# Tuning a minibinder against YbeY, one side chain at a time

The target is YbeY, an endoribonuclease from Moorella thermoacetica. The site in question spans several beta strands, a neighboring helix and a long loop rich in prolines and acidic residues.

Target sequence: MECSINNQQADYPVGEELLSTLNRVLQAAAAAEGVAGEAEVSLTLVDDAAIKELNRTYRGVDAPTDVLSFALEEKGPDEPAYADPGGDKLLGDIIISVPTAVRQAGEYGHSLARELAFLAVHGFLHLLGYDHDTAAGAADMEARQEAILAGVGLRR

The binder is a 64-residue miniprotein with two helices.

Starting sequence: DTLKERRYRGFIAIFRKMIGRYKRAYKRSGGKARRMSKKLILILQAKLKALEEALAEEEALAAQ

Predicted starting complex, target first:
């Protein structure tokens, strides 16, 4: 799987080591979920203001959130068919607020790298169609997330 | 307006905002990140065109 990470925020430094960790985590998630090698995913790092605006537009919620998943293969209700411009296997974009992740890492008592990795895996599973609307679905997602993180050495 | 009209306007708003963000990312980036931004723009522009056409048809039906 090809992964592209785009940092669009300057509130907190995001160095090469952190970017490498996020890439490794997403590759591990793809392997664990059996995602095709030709698939592509985008990860975008933003601030609270940017994700609040997207959350308001996308979900109708005028508040910051930690992560949004923008699935390109999933159709919304009544969404019409469209002319696909190519044979690309781009799953979508995972959008994470770095300031929110910093605050959550502090609250949960673990590193920013661990928190961003968790949010990236969480967002990736949403791109694949997992949800946590039911107790069974939430437990399944949590188990998958923890297994992937443990597999790359990012335990709680 | 109809439930479909509201849904289409919602999708149009989201896709326009995302296109704007990816166009800015495209201008600021090179290599892999620039290529990814271009793919996102092209896919969303195709979706947006279909949505705008569907909305126009729905509005015409509602005006009858």
């Amino acid at each position: 799987m090809e992964c592209s990470i785009n940092n669009q925020q300057a509130d907190y430094p995001v160095g090469e080591e952190l970017l490498s960790t996020l890439n490794r985590v997403l590759q591990a998630a793809a392997a664990a979920e059996g995602v095709a090698g030709e698939a592509e995913v985008s990860l975008t790092l933003v601030d609270d203001a940017a994700i609040k605006e997207l959350n308001r537009t996308y979900r109708g919620v005028d508040a910051p959130t930690d992560v949004l998943s923008f699935a390109l293969e999933e159709k919304g209700p009544d969404e019409p068919a469209y002319a696909d411009p190519g044979g690309d296997k781009l799953l979508g974009d995972i959008i994470i607020s770095v300031p929110t992740a910093v605050r959550q890492a502090g609250e949960y008592g673990h590193s920013l790298a661990r928190e961003l990795a968790f949010l990236a895996v969480h967002g990736f599973l949403h791109l694949l169609g997992y949800d946590h609307d039911t107790a069974a679905g939430a437990a399944d997602m949590e188990a998958r997330q923890e297994a992937i993180l443990a597999g790359v050495g990012l335990r709680r | 307006d109809t439930l479909k009209e509201r849904r289409y306007r919602g999708f149009i708003a989201i896709f326009r905002k995302m296109i704007g963000r990816y166009k800015r990312a495209y201008k600021r980036s090179g290599g892999k990140a620039r290529r990814m931004s271009k793919k996102l723009i092209l896919i969303l522009q195709a979706k947006l065109k279909a949505l705008e056409e569907a909305l126009a048809e729905e509005e015409a039906l509602a005006a009858q």

Nothing here is measured in a lab: every structure is computed, and every outcome is a prediction drawn from the modelled interface. Each round makes one mutation in the incumbent, the best design so far, and only an improvement is carried forward.

## Round 1: isoleucine 43 to tyrosine

This variant is predicted to be a worse binder than the incumbent, which for now is the starting design. The binder's Ile43, in helix 2, has no stable contact with the target. With tyrosine there, the binder cannot be placed reliably, so contacts cannot explain the drop.

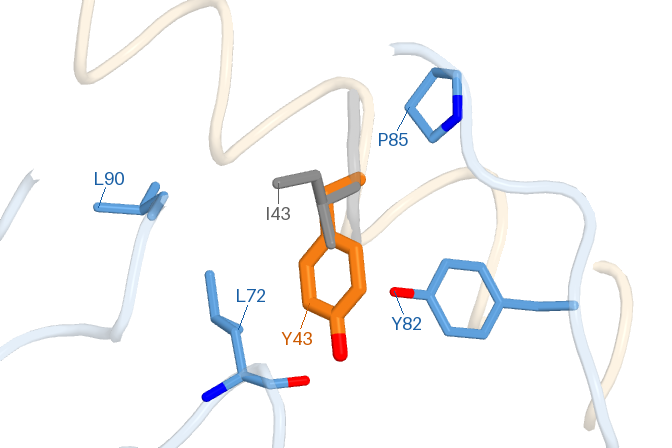
Isoleucine 43 (gray) to tyrosine (orange), laid onto the earlier design's pose, with target Leu72, Tyr82, Pro85 and Leu90 in blue. Throughout, dashed lines are the polar contacts of just the one model drawn; a bond that most other predictions lack is treated as absent in the text.

## Round 2: aspartate 1 to glutamine

The predicted change in binding is essentially none. Neither side chain at the binder's N-terminus engages the target consistently. Binder Leu44 picks up packing against target Leu72, but Asp1 stays.

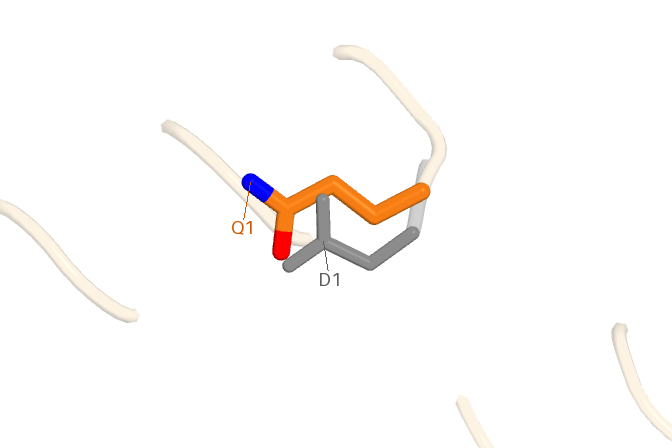
Aspartate 1 to glutamine, with no target residue close enough to draw.

## Round 3: lysine 32 to valine

Predicted binding worsens. The binder's Lys32, in helix 2, has no regular partner at this stage, and the variant's placement is too uncertain to read. Valine's branched side chain suits helices poorly, which is one possible cause. The mutation is dropped.

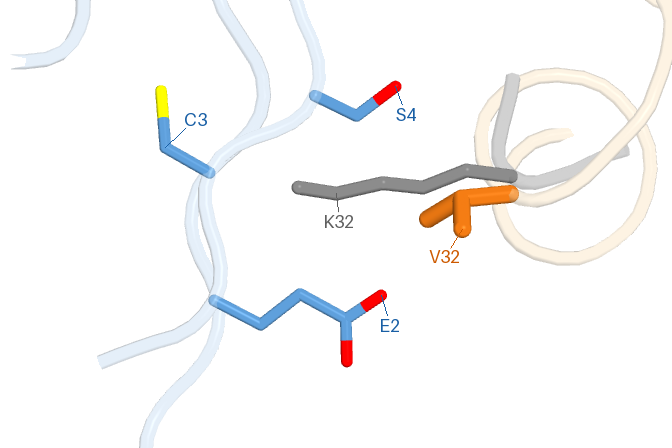
Lysine 32 to valine, overlaid on the earlier pose beside target Glu2, Cys3 and Ser4.

## Round 4: tyrosine 22 to arginine

The variant is expected to bind less strongly than the incumbent. The binder's Tyr22, in helix 1, rests against target Asp93 and hydrogen bonds to it. Arginine could in principle pair with that acid, yet no dependable binding arrangement emerges. The site may prefer a rigid ring carrying a hydroxyl to a flexible positive charge, and tyrosine stays.

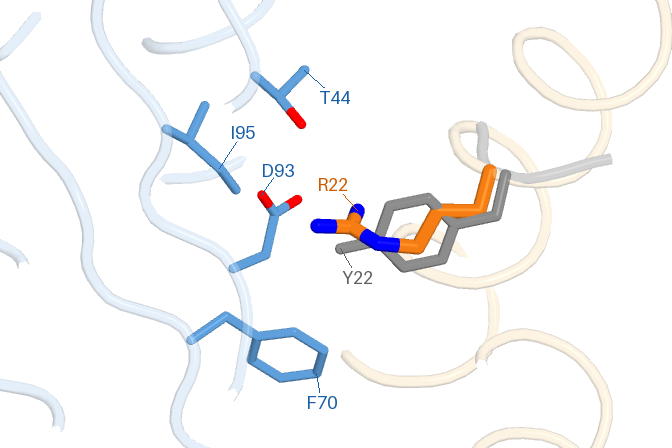
Tyrosine 22 to arginine, overlaid on the earlier pose with target Thr44, Phe70, Asp93 and Ile95.

## Round 5: phenylalanine 11 to tyrosine

Modelling suggests that the binder gains affinity. Its Phe11, in helix 1, has no lasting contact, whereas tyrosine lies against Gly76, Pro77 and Glu79 in the target's long loop and hydrogen bonds to the Pro77 backbone. Binder Arg7 also comes to touch target Asp78, and binder Lys47 meets target Leu72.

The hydroxyl may help, but so may simply removing a purely greasy ring from beside an acidic loop. This variant becomes the incumbent.

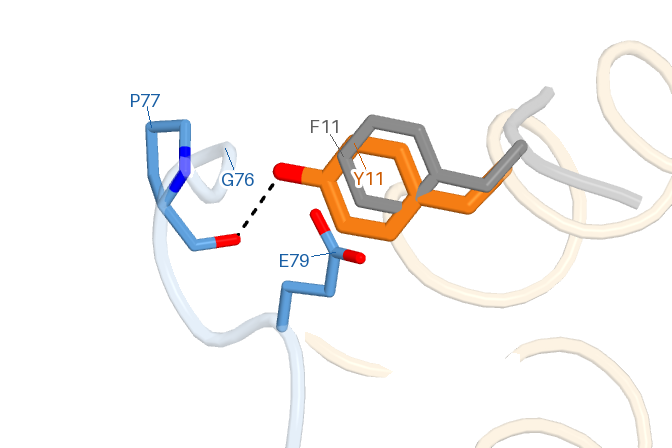
Phenylalanine 11 to tyrosine, with target Gly76, Pro77 and Glu79.

## Round 6: arginine 21 to phenylalanine

This variant is predicted to be a far better binder than the incumbent. The binder's Arg21, in helix 1, hydrogen bonds to target Gln8 and leans on target Leu54. Phenylalanine gives up the hydrogen bond, keeps Leu54 and adds Thr44, Val46 and Ile95 on the target's strands.

These residues form a largely nonpolar patch, which an aromatic ring can probably cover without the cost of burying a charge. Elsewhere, binder Ala25, Lys32 and Ala33 gain contacts with target Gln8, Cys3 and Asn6, respectively, while binder Lys39 loses its packing against target Glu40. Phe21 joins Tyr11 in the incumbent.

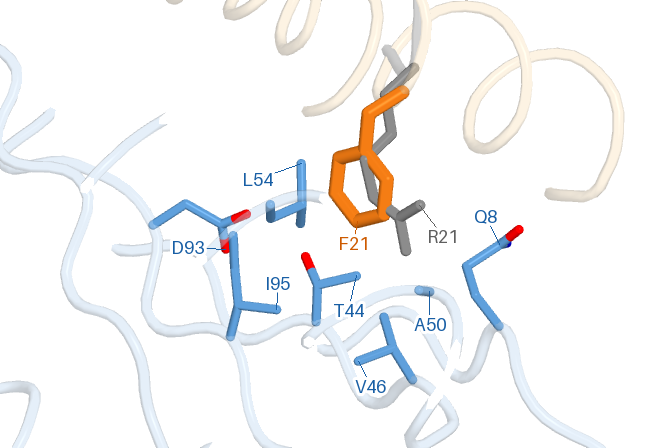
Arginine 21 to phenylalanine, with target residues including Gln8, Thr44, Val46, Leu54 and Ile95.

## Round 7: alanine 33 to histidine

The computed change in binding is a decrease. The binder's Ala33, in helix 2, sits against target Asn6. Histidine keeps that contact, touches target Ile5, and hydrogen bonds to its backbone and to target Ser4. Binder Arg28 and Ser29 also gain hydrogen bonds, while binder Ser37 loses its bond to target Asn6.

Extra hydrogen bonds do not guarantee a better design. The larger side chain may disturb a close fit, and alanine stays.

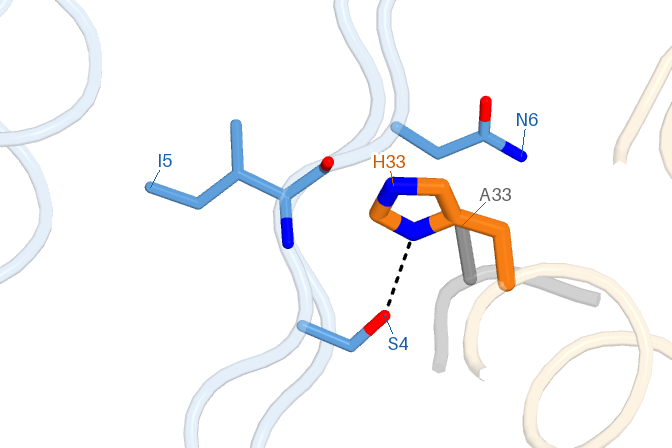
Alanine 33 to histidine, with target Ser4, Ile5 and Asn6.

## Round 8: methionine 18 to valine

Predicted binding holds. The binder's Met18, in helix 1, touches target Leu54 and Phe70, while the shorter valine reaches only Phe70. Binder Lys17 also loses its salt bridge to target Glu53, and binder Phe21 loses touch with target Ile95. The contacts do not explain why these losses cost so little. The incumbent is unchanged.

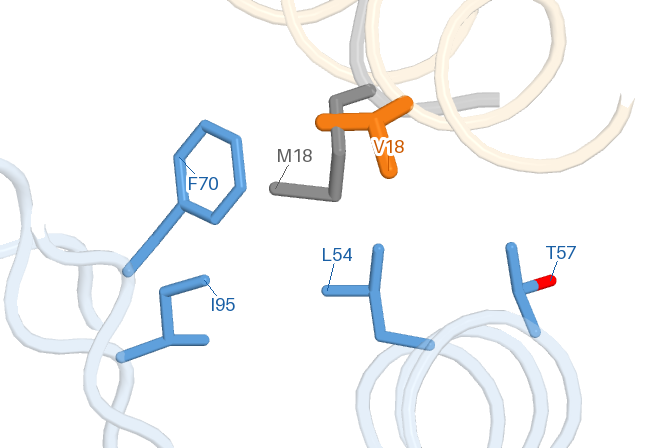
Methionine 18 to valine, with target Leu54, Thr57, Phe70 and Ile95.

## Round 9: lysine 17 to glutamate

The variant is expected to bind about as strongly as the incumbent. The binder's Lys17, in helix 1, forms a salt bridge with target Glu53 but sits near the positive target Arg56. Glutamate has its own like-charged neighbor in Glu53, yet still lies along the target helix at Glu53, Leu54 and Thr57. This mixed surface may favor neither charge, and lysine stays.

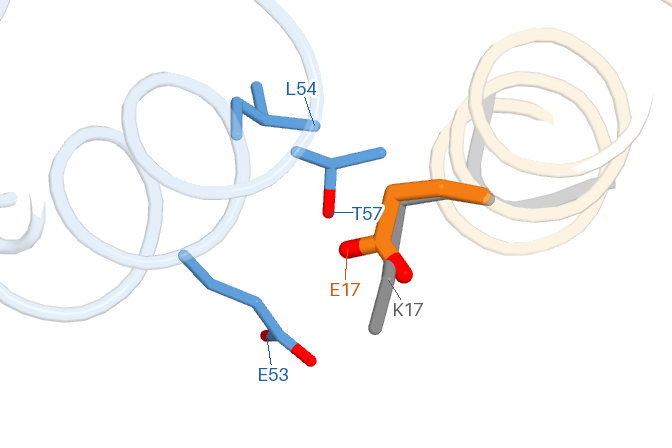
Lysine 17 to glutamate, with target Glu53, Leu54 and Thr57.

## Round 10: arginine 24 to lysine

Modelling suggests that the binder retains its affinity. Both side chains at this helix 1 position are positive, and both only graze target Gln8. Binder Lys47 loses a hydrogen bond to the backbone of target Leu72 at no evident cost. Arginine remains.

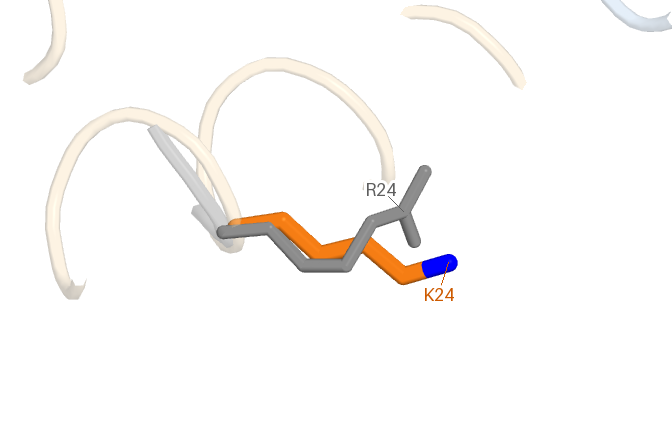
Arginine 24 to lysine, with no target residue near enough to show.

## Round 11: lysine 32 to asparagine

This variant is predicted to be about as good a binder as the incumbent. By now the binder's Lys32 forms a salt bridge with target Glu2, hydrogen bonds to the target's Cys3 backbone and touches its Ser4. Asparagine only hydrogen bonds to Glu2, while binder Arg35 gains a salt bridge with target Glu40.

The charge at position 32 seems dispensable, though lysine is kept. A polar residue may suit it better than valine, but the two were tried in different incumbents.

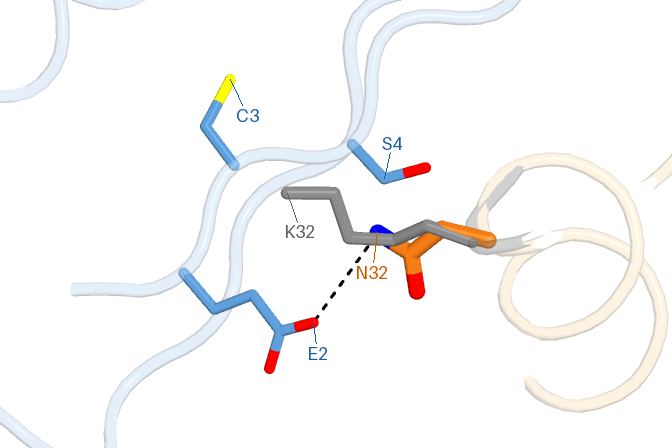
Lysine 32 to asparagine, with target Glu2, Cys3 and Ser4.

## Round 12: tyrosine 11 to glycine

The computed change in binding is negligible. Glycine gives up all of the tyrosine's contacts with target Gly76, Pro77 and Glu79. Binder Phe15, Ile43 and Lys47 also lose contacts with the long loop, while binder Ala50 gains one with target Pro80.

Tyrosine's hydrogen bond therefore looks unnecessary in this incumbent. Perhaps removing phenylalanine is what matters in round 5, or perhaps binder Phe21 now compensates. Tyr11 stays.

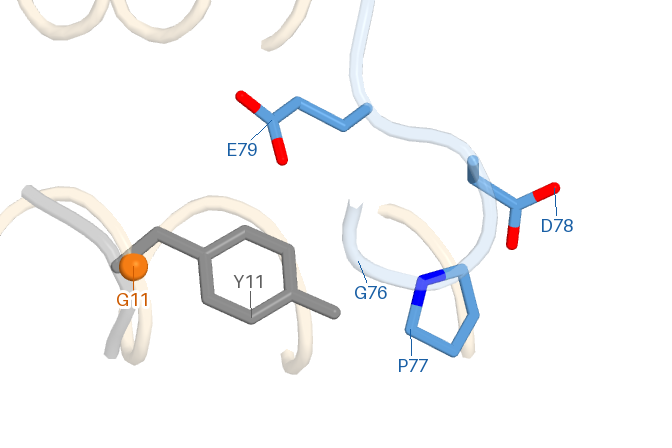
Tyrosine 11 to glycine, with target Gly76, Pro77, Asp78 and Glu79.

## Round 13: alanine 46 to phenylalanine

Modelled binding holds steady. The binder's Ala46, in helix 2, touches target Tyr82, and phenylalanine extends that reach to target Ala83 and Pro85. Binder Leu42 also meets Pro85, but binder Ser37 loses its hydrogen bond to target Asn6. Extra packing along this loop appears to bring little, and alanine remains.

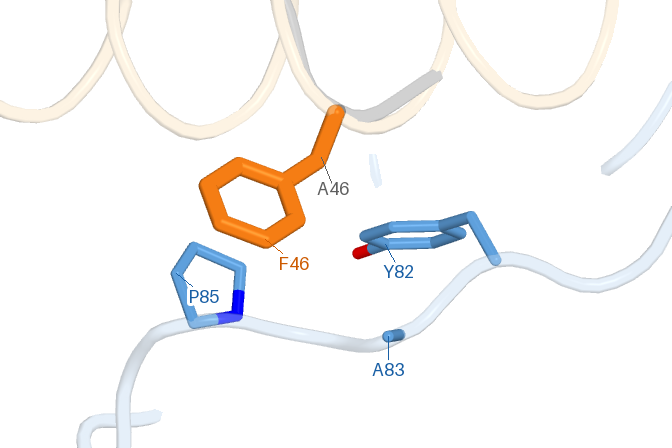
Alanine 46 to phenylalanine, with target Tyr82, Ala83 and Pro85.

## Round 14: methionine 18 to phenylalanine

The variant is expected to bind more strongly than the incumbent. Phenylalanine keeps methionine's contacts with target Leu54 and Phe70 and adds target Tyr58 and Ile95. Binder Arg28 slips away from target Gln8, and binder Lys47 loses its hydrogen bond to target Leu72.

Since valine and methionine perform alike, the gain probably comes from a broad ring filling space that neither covers. That ring shares target Leu54 and Ile95 with binder Phe21, one helical turn away. Phe18 enters the incumbent.

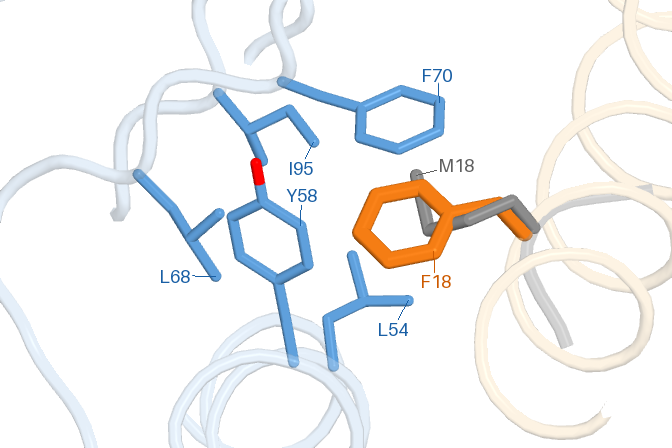
Methionine 18 to phenylalanine, with target Leu54, Tyr58, Leu68, Phe70 and Ile95.

## Round 15: lysine 4 to leucine

Modelling suggests that affinity is preserved. Early in helix 1, either side chain rests against target Asp78 without a salt bridge, so the charge may matter little. Binder Tyr8 loses its hold on Asp78, and binder Ile43 parts from target Leu72. Lysine stays.

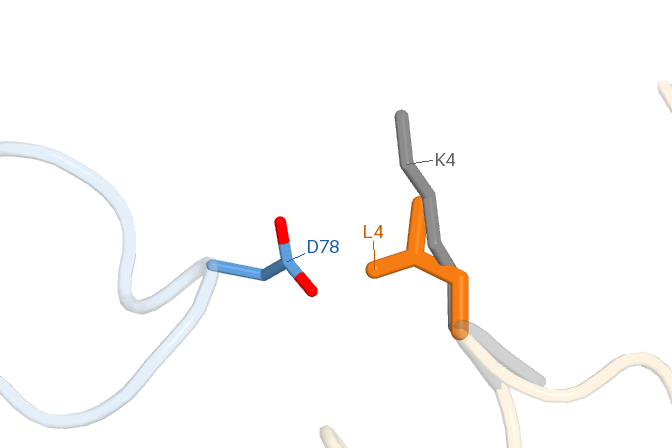
Lysine 4 to leucine, with target Asp78.

## Round 16: isoleucine 43 to histidine

This variant is predicted to be roughly the incumbent's equal. The binder's Ile43 now nestles among target Leu72, Tyr82, Pro85 and Leu90. Histidine keeps those neighbors but hydrogen bonds to Tyr82, and binder Leu44 and Lys47 gain contacts with target Leu72.

A modest polar ring is tolerated here, though not adopted. The tyrosine of round 1 may be too large, but its background differs too.

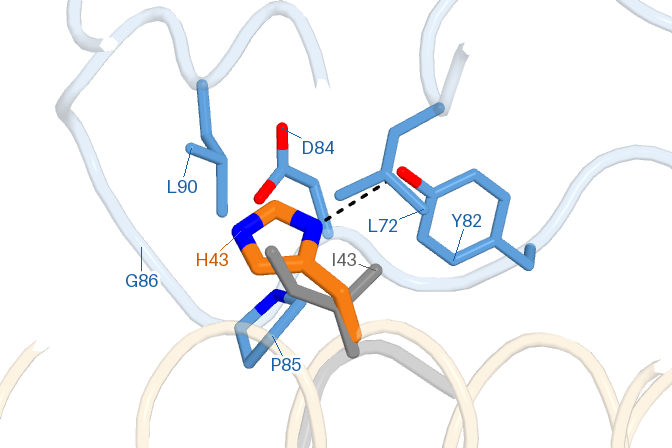
Isoleucine 43 to histidine, with target residues including Leu72, Tyr82, Pro85 and Leu90.

## Round 17: arginine 7 to histidine

No appreciable change in binding is predicted. The binder's Arg7, in helix 1, lies against target Pro77 and forms a salt bridge with target Asp78. Histidine still touches the proline and hydrogen bonds to the acid, apparently an adequate substitute, although binder Tyr8 loses its bond to that acid's backbone. Arginine is kept.

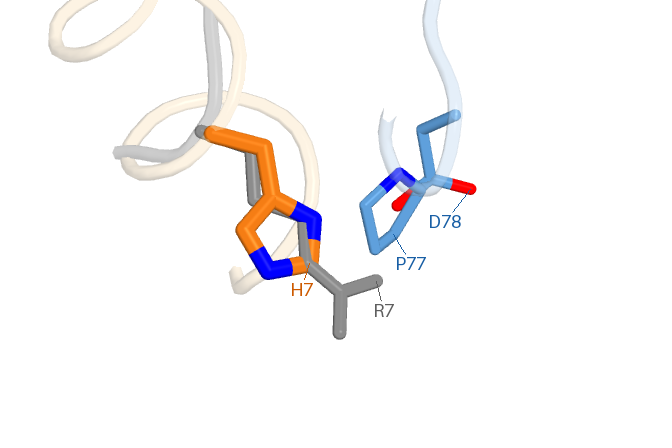
Arginine 7 to histidine, with target Pro77 and Asp78.

## Round 18: leucine 51 to phenylalanine

Predicted binding stays level. The binder's Leu51, in helix 2, touches target Pro80. Phenylalanine adds target Glu79, and binder Ala50 meets Pro80 as well, but binder Tyr11 lets go of target Gly76 and Pro77. One set of loop contacts seems to be traded for another, and leucine remains.

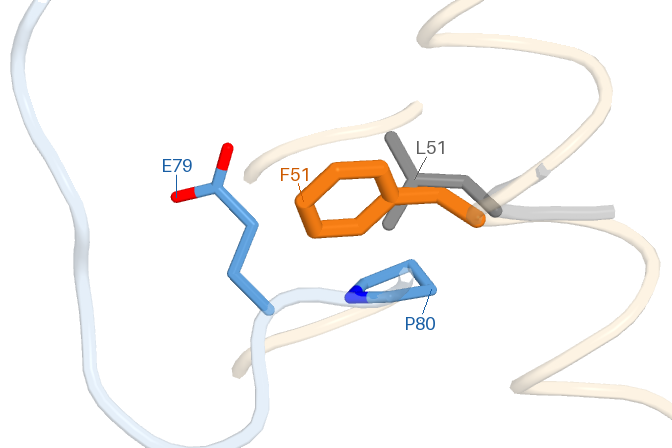
Leucine 51 to phenylalanine, with target Glu79 and Pro80.

## Round 19: lysine 47 to arginine

The variant is expected to bind about as tightly as the incumbent. Both residues at this helix 2 position form a salt bridge with target Glu79 and touch target Tyr82. Arginine adds hydrogen bonds to the backbone of target Leu72 and Glu74, but binder Ile43 and Ala46 lose packing against the loop, which may offset them. Lysine stays.

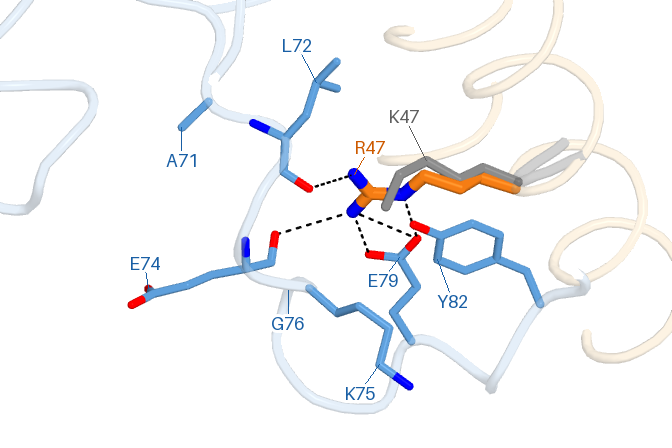
Lysine 47 to arginine, with target residues including Leu72, Glu74, Glu79 and Tyr82.

## The final design

The best design is the incumbent from round 14. It combines phenylalanine 11 to tyrosine, arginine 21 to phenylalanine and methionine 18 to phenylalanine. It is predicted to bind far better than the start, and its interface is modelled with confidence.

Final sequence: DTLKERRYRGYIAIFRKFIGFYKRAYKRSGGKARRMSKKLILILQAKLKALEEALAEEEALAAQ

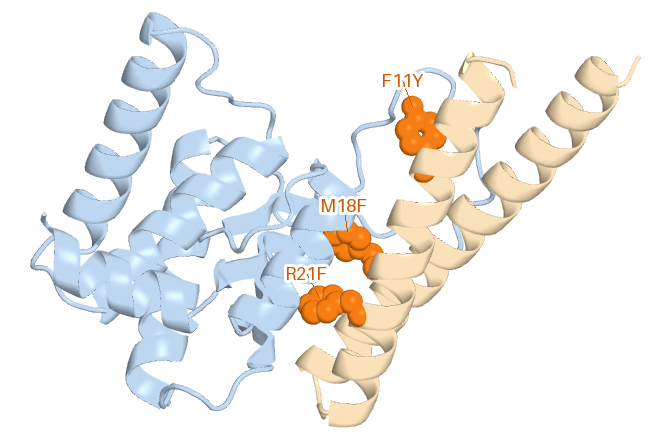
The final complex, with the target in pale blue, the binder in pale orange and the side chains that differ from the start as orange spheres.

## What YbeY wants from a binder

Above all, the predictions favor aromatic side chains on helix 1. Binder Phe18 and Phe21 together cover the target's largely nonpolar surface of Thr44, Val46, Leu54, Tyr58, Phe70 and Ile95, while binder Tyr22 touches target Phe70 and hydrogen bonds to target Asp93. At binder position 11, tyrosine is favored over phenylalanine, though glycine does about as well as tyrosine in a later background.

Along the target's long loop, the predictions are permissive. Binder positions 4, 7, 46, 47 and 51 each accept a substitution without benefit, and position 43 takes isoleucine or histidine. Elsewhere, the salt bridges from binder positions 17 and 32 look replaceable.

They favor keeping binder position 33 small and avoiding arginine at 21 and 22. Valine at 32 and tyrosine at 43 are also disfavored, at least in the starting design.